# Recognition of a basic surface on Spx by a helical minibinder

A surface rich in lysine and arginine poses an awkward problem: its side chains are flexible and well hydrated, and a partner must repay the cost of ordering them and displacing their water. The site studied here, on the regulatory protein Spx from Bacillota, set such residues around loops bearing serine, threonine and glycine.

The target sequence was: MKLICYKKCTTCKGVEKMLEEKNISYEYRDIKEDNPSADEIQDWHEKTELPIKRFFNTSGKIYRENNIKDKLTEMTNEEAYDLLATDGMLVKRPILFTDDGEIFVGPDVKKYIESL

The starting minibinder, 64 residues long, was: QYLSMDEIDDLIDRIYKRLEELRESGELSEKVEARVKQEFLPGANIEPAELESIVDNLIMAFLQ

All structures were predicted, and every verdict on binding was computed from them rather than measured.

The binder initially engaged Spx mainly through two helices. Helix 1 faced target K53, R64 and K69, while helix 3 ran past target T10, T11, S59, K92 and P107. Each mutant carried one or two swaps and was compared with the template, meaning the best design up to that point.

## The polar face of helix 3

Predicted binding strength for the D56→H mutant was lower than for the starting template. Binder D56, on helix 3, had formed hydrogen bonds with target T10, including its backbone. With histidine there, the binder could not be placed reliably. A compact carboxylate is a good acceptor for backbone amides and hydroxyls, and the bulkier, mostly neutral ring was probably a poor substitute.

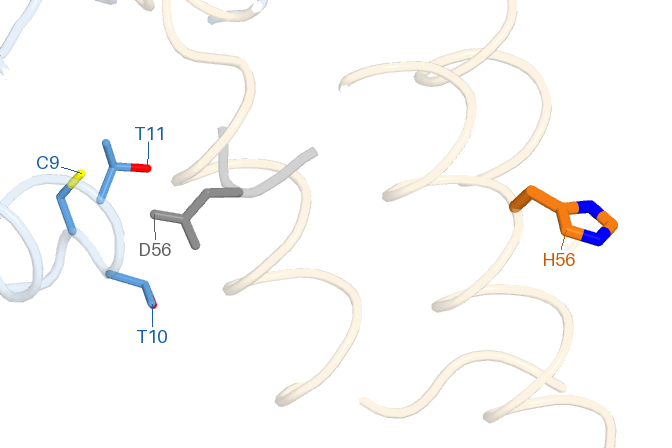
D56→H laid onto the template's pose near target C9, T10 and T11, with the old side chain in gray, the new one in orange and target residues in blue. Here and below, any dashes link polar atoms that lie close in one sampled model; the text goes by what most predictions agree on, which may be fewer bonds.

The E50→D mutant was predicted to bind the target worse. In the template, this helix 3 glutamate formed a salt bridge with target K92 and rested against P107. Aspartate kept the charge but was one methylene shorter, so reach may have mattered, although the mutant gave no dependable geometry in which to check this.

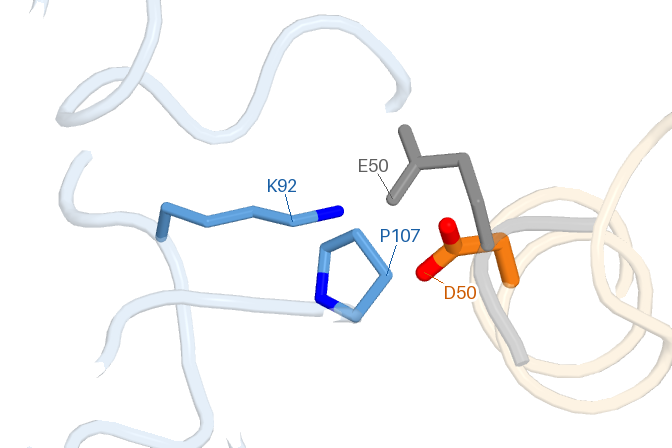
E50→D beside target K92 and P107.

Upon M5→E and S53→E, the complex was expected to form less readily. Binder M5, on helix 1, had lain against target P51 and K53, and binder S53 against target T11. The mutant had no well-defined docking. Extra acid was thus no guarantee of success on a basic surface, perhaps because a carboxylate is costly to dehydrate unless it meets a partner directly. Neither swap could be blamed separately.

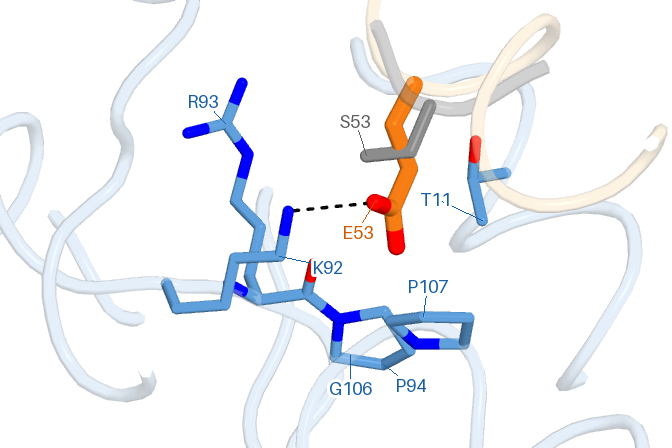
S53→E among target T11, K92, R93, P94, G106 and P107.

## The aromatic contact of helix 1 and the helix behind it

With Y16→W and F40→Y, computed binding strength was far higher than for the template. Binder Y16 had leaned on target R64 alone, whereas tryptophan covered G60, K61 and R64. Binder position 40, on helix 2, made no lasting contact with Spx in either form. Elsewhere, binder D6 gained a salt bridge to target K53, and binder D9 gained a hydrogen bond to target Y63 and a backbone hydrogen bond with R64. The bridge from D9 to target K69 was lost, as were the contacts of binder I12 with target T58 and binder A49 with target K110.

A broad indole suits the exposed backbone of glycine and the long stems of basic side chains, which offered a plausible explanation, though a contribution from Y40 could not be excluded. Both swaps entered the template.

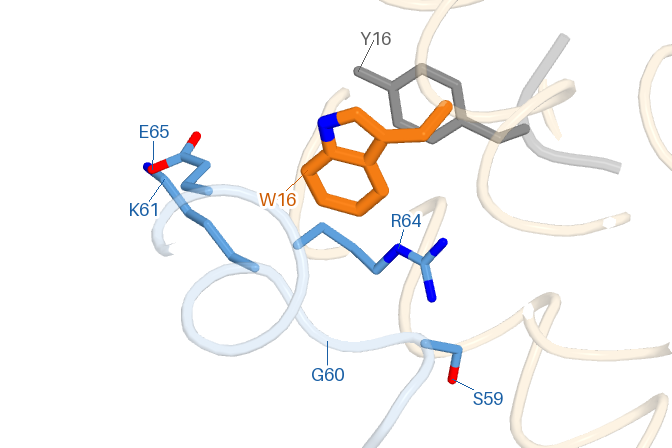
Y16→W against target S59, G60, K61, R64 and E65.

The K37→M mutant was modelled as binding far worse than this new template. Binder K37, on helix 2, had no persistent partner on Spx, yet its replacement left the binder's placement uncertain. The contacts did not explain the loss.

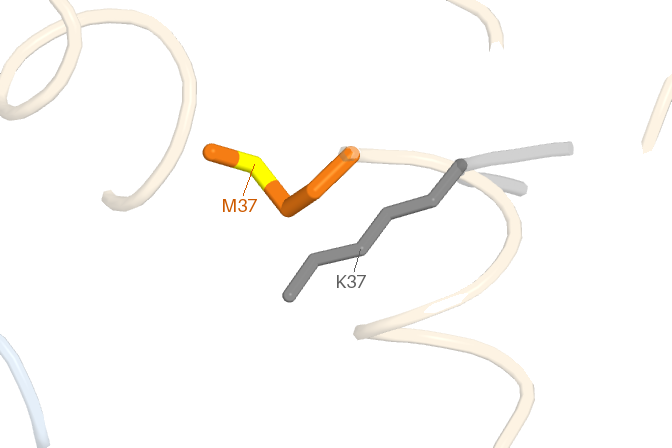
K37→M, with no target residue near enough to be drawn.

## Around target S59 and R64

Upon L58→F and A61→Q, the complex was predicted to form much less readily. These helix 3 residues had only grazed target S59 and K61, respectively. Both replacements were larger, and no credible arrangement of the complex emerged. One or both may have crowded the interface, since a light contact need not mean there is room to spare.

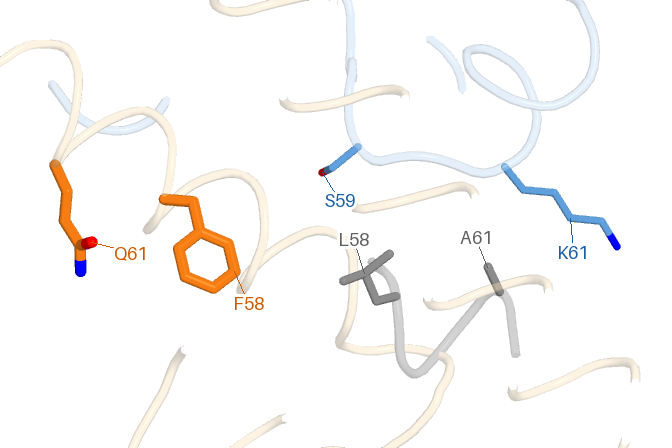
L58→F and A61→Q laid onto the template's pose beside target S59 and K61.

Expected binding strength for the mutant with I12→N and D13→W fell far below the template's. On helix 1, I12 had offered a nonpolar surface to target S59 and R64, while D13 paired with the charge of that arginine. The mutant's position on Spx was unresolved. Its swaps removed both an aliphatic contact and a counterion, which probably left R64 poorly accommodated.

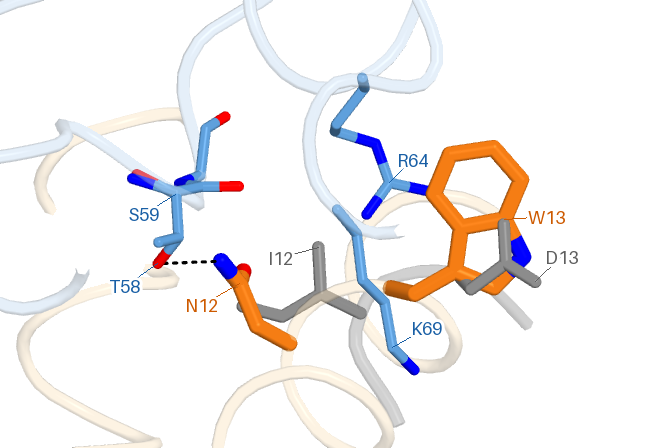
I12→N and D13→W near target T58, S59, R64 and K69.

The mutant combining D9→K and I12→L bound far worse in the prediction, with no trustworthy binding mode. Binder D9 had been a polar hub, bridging target K53 and R64, hydrogen bonding with Y63 and lying against K69. Lysine would have brought a positive charge among these cations, a likely source of repulsion. Leucine also reshaped the side chain that had met target S59 and R64, so the loss could not be assigned to charge alone.

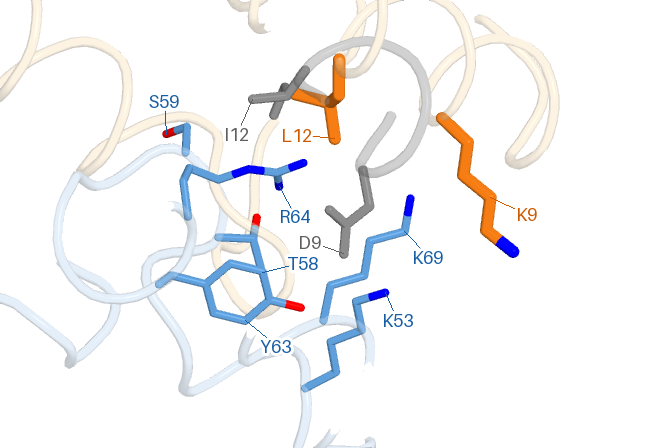
D9→K and I12→L laid onto the template's pose among target K53, S59, Y63, R64 and K69.

## The binder's periphery and the bridges to target K92 and R64

Upon G43→N and L63→I, the modelled complex formed far less readily and had no clear geometry. Neither binder G43, in a loop, nor L63, near the end of helix 3, had been in steady contact with the target. Any explanation was therefore indirect: glycine permits unusual backbone turns, and isoleucine favors helices less than leucine does, so the binder's own fold may have suffered.

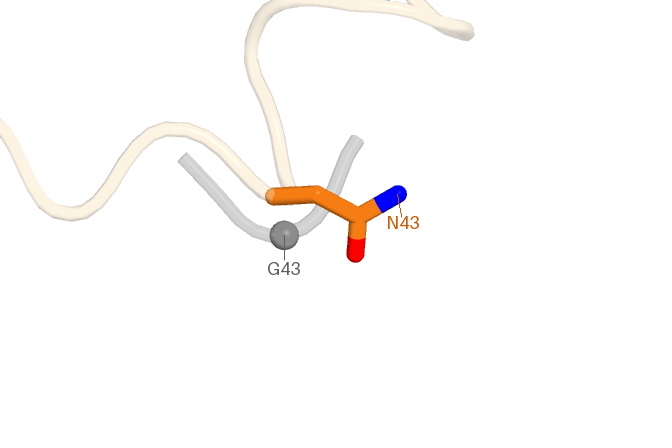
G43→N in a binder loop, with no target residue close enough to appear.

For E50→M with S53→N, predicted binding strength was much lower than for the template. Binder E50 had supplied the salt bridge to target K92, while binder S53 brushed target T11, S59 and K92. No new contacts could be read with confidence. Methionine could not have kept the ion pair, which fitted the earlier loss with aspartate, but the asparagine may also have contributed.

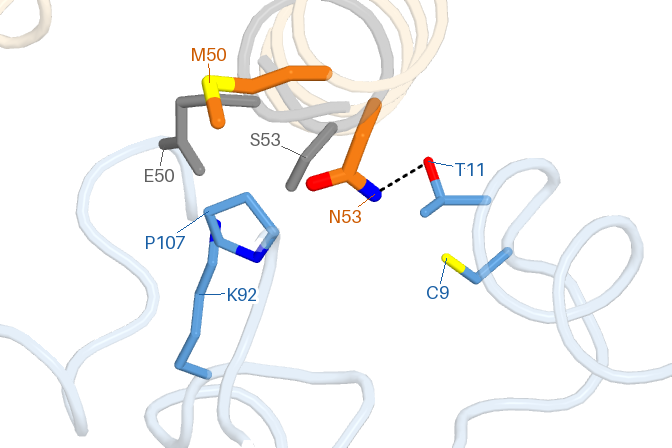
E50→M and S53→N near target C9, T11, K92 and P107.

The D13→S mutant was computed to bind far worse, and its docking was uncertain. Serine, short and neutral, could not replace the salt bridge from binder D13 to target R64. Because this swap came alone, it showed that the prediction was sensitive to position 13 even with I12 intact, most likely through that ion pair.

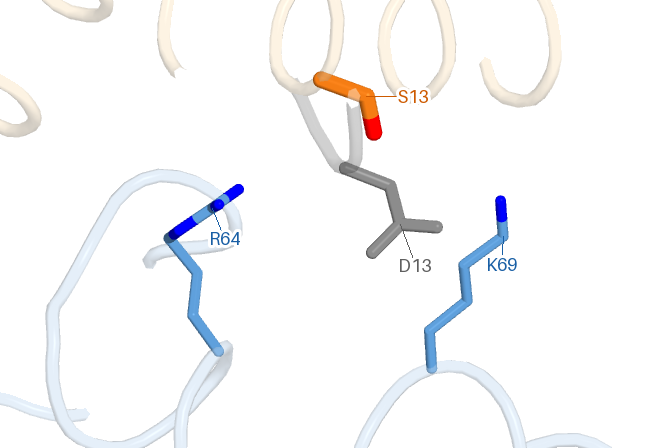
D13→S beside target R64 and K69.

## The patch at target P107 and the contacts on either side

Upon E47→D and S53→I, the complex was expected to form more readily. The shorter acid at binder loop position 47 kept its salt bridge to target K111 but no longer lay along that lysine. Where serine had made only glancing contacts, binder I53 settled against target K92, G106 and P107. Binder D56 gained a hydrogen bond to target T11 and lost one to T10, while binder E52 lost its hydrogen bond to T11.

A proline ring, a glycine and a lysine stem together present a fairly nonpolar patch, which may explain why isoleucine appeared in an improved mutant when glutamate and asparagine had not. None of the three was tested alone, however. Both D47 and I53 were carried forward.

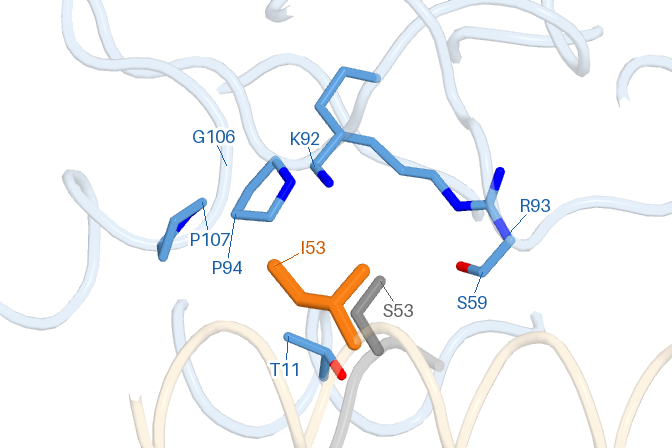
S53→I among target T11, S59, K92, P94, G106 and P107.

Modelled binding strength with E50→M's branched counterpart, E50→V, together with M60→W was far lower than for the updated template. Binder E50 had engaged target K92 and P107, and binder M60 had rested on target Y6 and C9. The mutant could not be positioned with any assurance. Valine removed the charge and tryptophan may have been too bulky, and either could have accounted for the result.

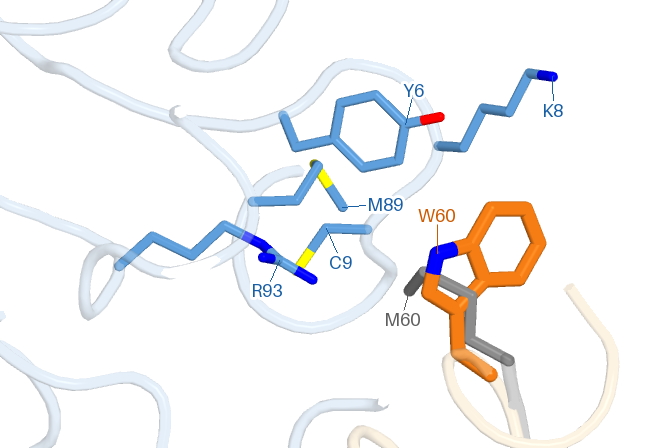
M60→W laid onto the template's pose near target Y6, K8, C9, M89 and R93.

The mutant carrying D9→E and I12→M was predicted to bind much worse, although it preserved both charge and nonpolar character. Binder D9 had linked target K53, Y63 and R64, with binder I12 alongside on target S59 and R64. No reliable complex was obtained with the longer, more flexible pair, suggesting that exact shape mattered at one position or both.

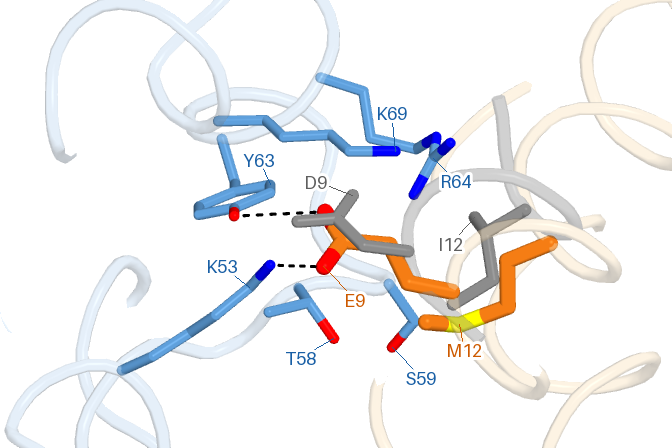
D9→E and I12→M facing target K53, S59, Y63, R64 and K69.

## The rim of the interface and the scaffold

Upon M5→D and A49→D, the computed complex formed about as readily, and the template was retained. Binder M5 had touched target P51, K53 and R54, whereas aspartate kept only R54 and added a salt bridge to it. Binder D49 preserved alanine's contact with target P107 and bridged to K111, but also approached the like charge of target E114. The new ion pairs may have been offset by lost packing and repulsion.

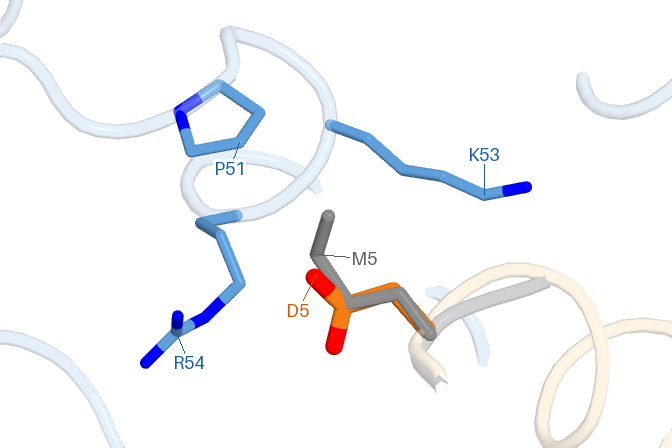
M5→D beside target P51, K53 and R54.

Predicted binding strength for M60→I was roughly level with the template. The isoleucine, on helix 3, kept methionine's contact with target Y6 but not with C9, and binder I53 gained a contact with target P94. The position seemed to tolerate another aliphatic residue of similar size. The swap was not kept.

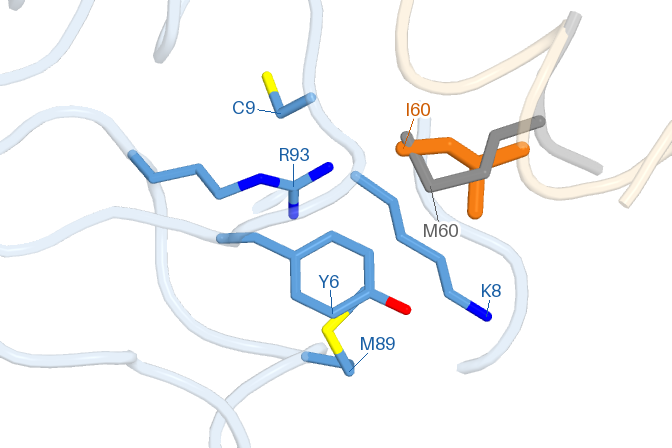
M60→I near target Y6, K8, C9, M89 and R93.

The I15→V mutant was expected to bind about as well as the template, and was likewise left behind. Neither residue at this helix 1 position made sustained contact with Spx, and the binder apparently absorbed the loss of one carbon.

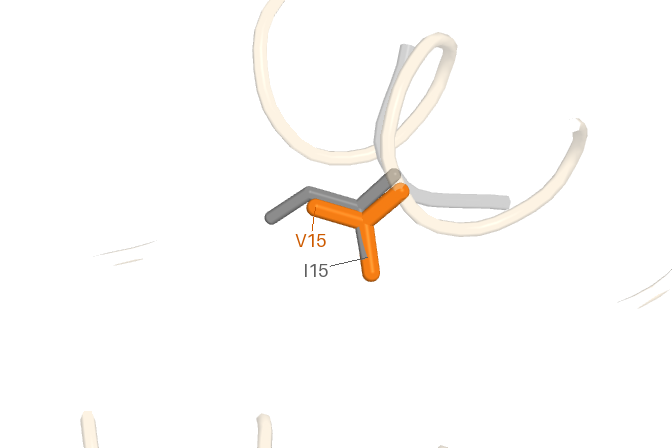
I15→V, with no target residue within drawing range.

Upon M5→E and D47→E, the complex was modelled as forming less readily. Binder E47 regained its packing against target K111 and kept the salt bridge. Binder E5, however, only skimmed target K53 and R54, with neither methionine's contact to P51 nor the bridge that aspartate had made. Nearby, binder D6 lost its bridge to target K53, and binder D9 lost its packing on K53 and its hydrogen bond to target Y63. Binder E20 also came close to the like-charged target E65. A loosening of helix 1 was a reasonable inference, though the two swaps were not separated.

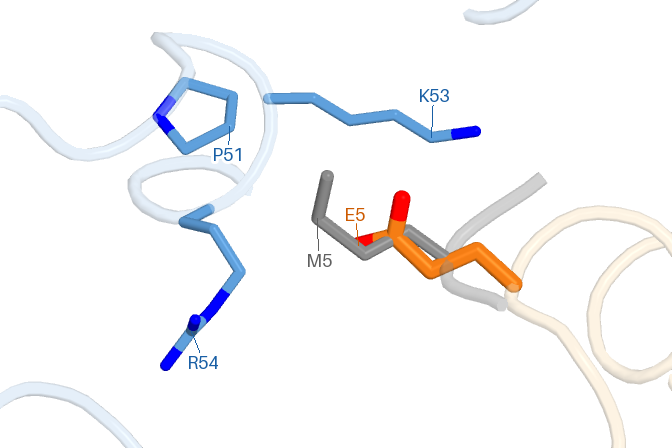
M5→E beside target P51, K53 and R54.

Computed binding strength for E33→F was higher than for the template, and the swap was adopted. Binder position 33, on helix 2, had no stable contact with Spx before or after. The only contact gained was an approach of binder E20 to target E65, which would ordinarily be unfavorable, so the interface offered no explanation for the improvement.

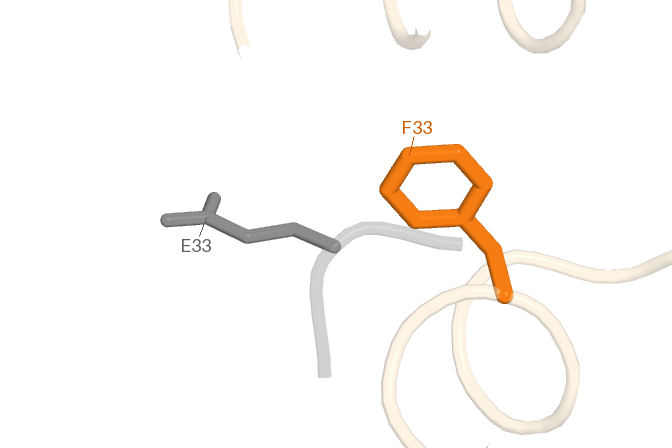
E33→F, with the previous binder laid onto the new pose and no target residue near enough to show.

## The interface as a whole

The best design was the E33→F mutant, which also carried Y16→W, F40→Y, E47→D and S53→I. It had a confidently modelled interface and was predicted to bind far better than the starting minibinder.

Its sequence was: QYLSMDEIDDLIDRIWKRLEELRESGELSEKVFARVKQEYLPGANIDPAELEIIVDNLIMAFLQ

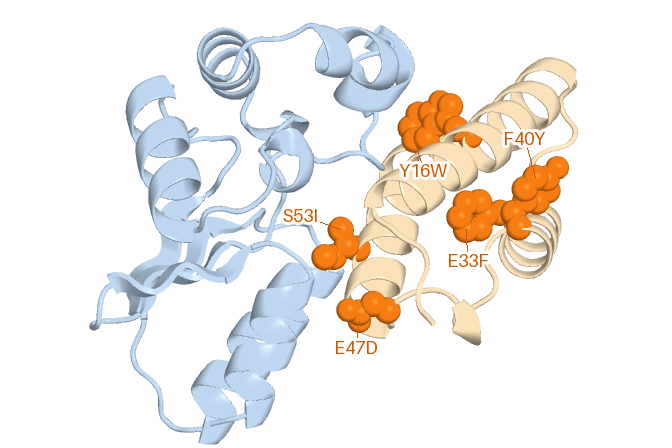
The whole final complex, with Spx in pale blue, the binder in pale orange and the side chains that differ from the start as orange spheres.

The predictions favored acids of the right length in particular places: binder D9 among target K53, Y63 and R64, binder D13 opposite R64, binder E50 reaching K92, and binder D56 beside T10 and T11. They also favored nonpolar surfaces among those charges, with binder I12 on target S59 and R64, a broad aromatic at position 16 over G60, K61 and R64, and a branched aliphatic at position 53 against K92, G106 and P107. The evidence for positions 9, 12, 16 and 53 came only from paired swaps. Binder N57 hydrogen bonded with target N57, S59 and R93 but was never varied, and binder position 60 accepted methionine or isoleucine against target Y6.

The predictions disfavored mutants that removed, reversed or resized the central acids, as well as those that added bulk toward the end of helix 3. Extra negative charge brought no gain in the combinations tried. Even residues away from Spx shifted the outcome in both directions, so the favored binder combined precisely placed charges and well-fitted nonpolar contacts with a scaffold that could not be altered casually.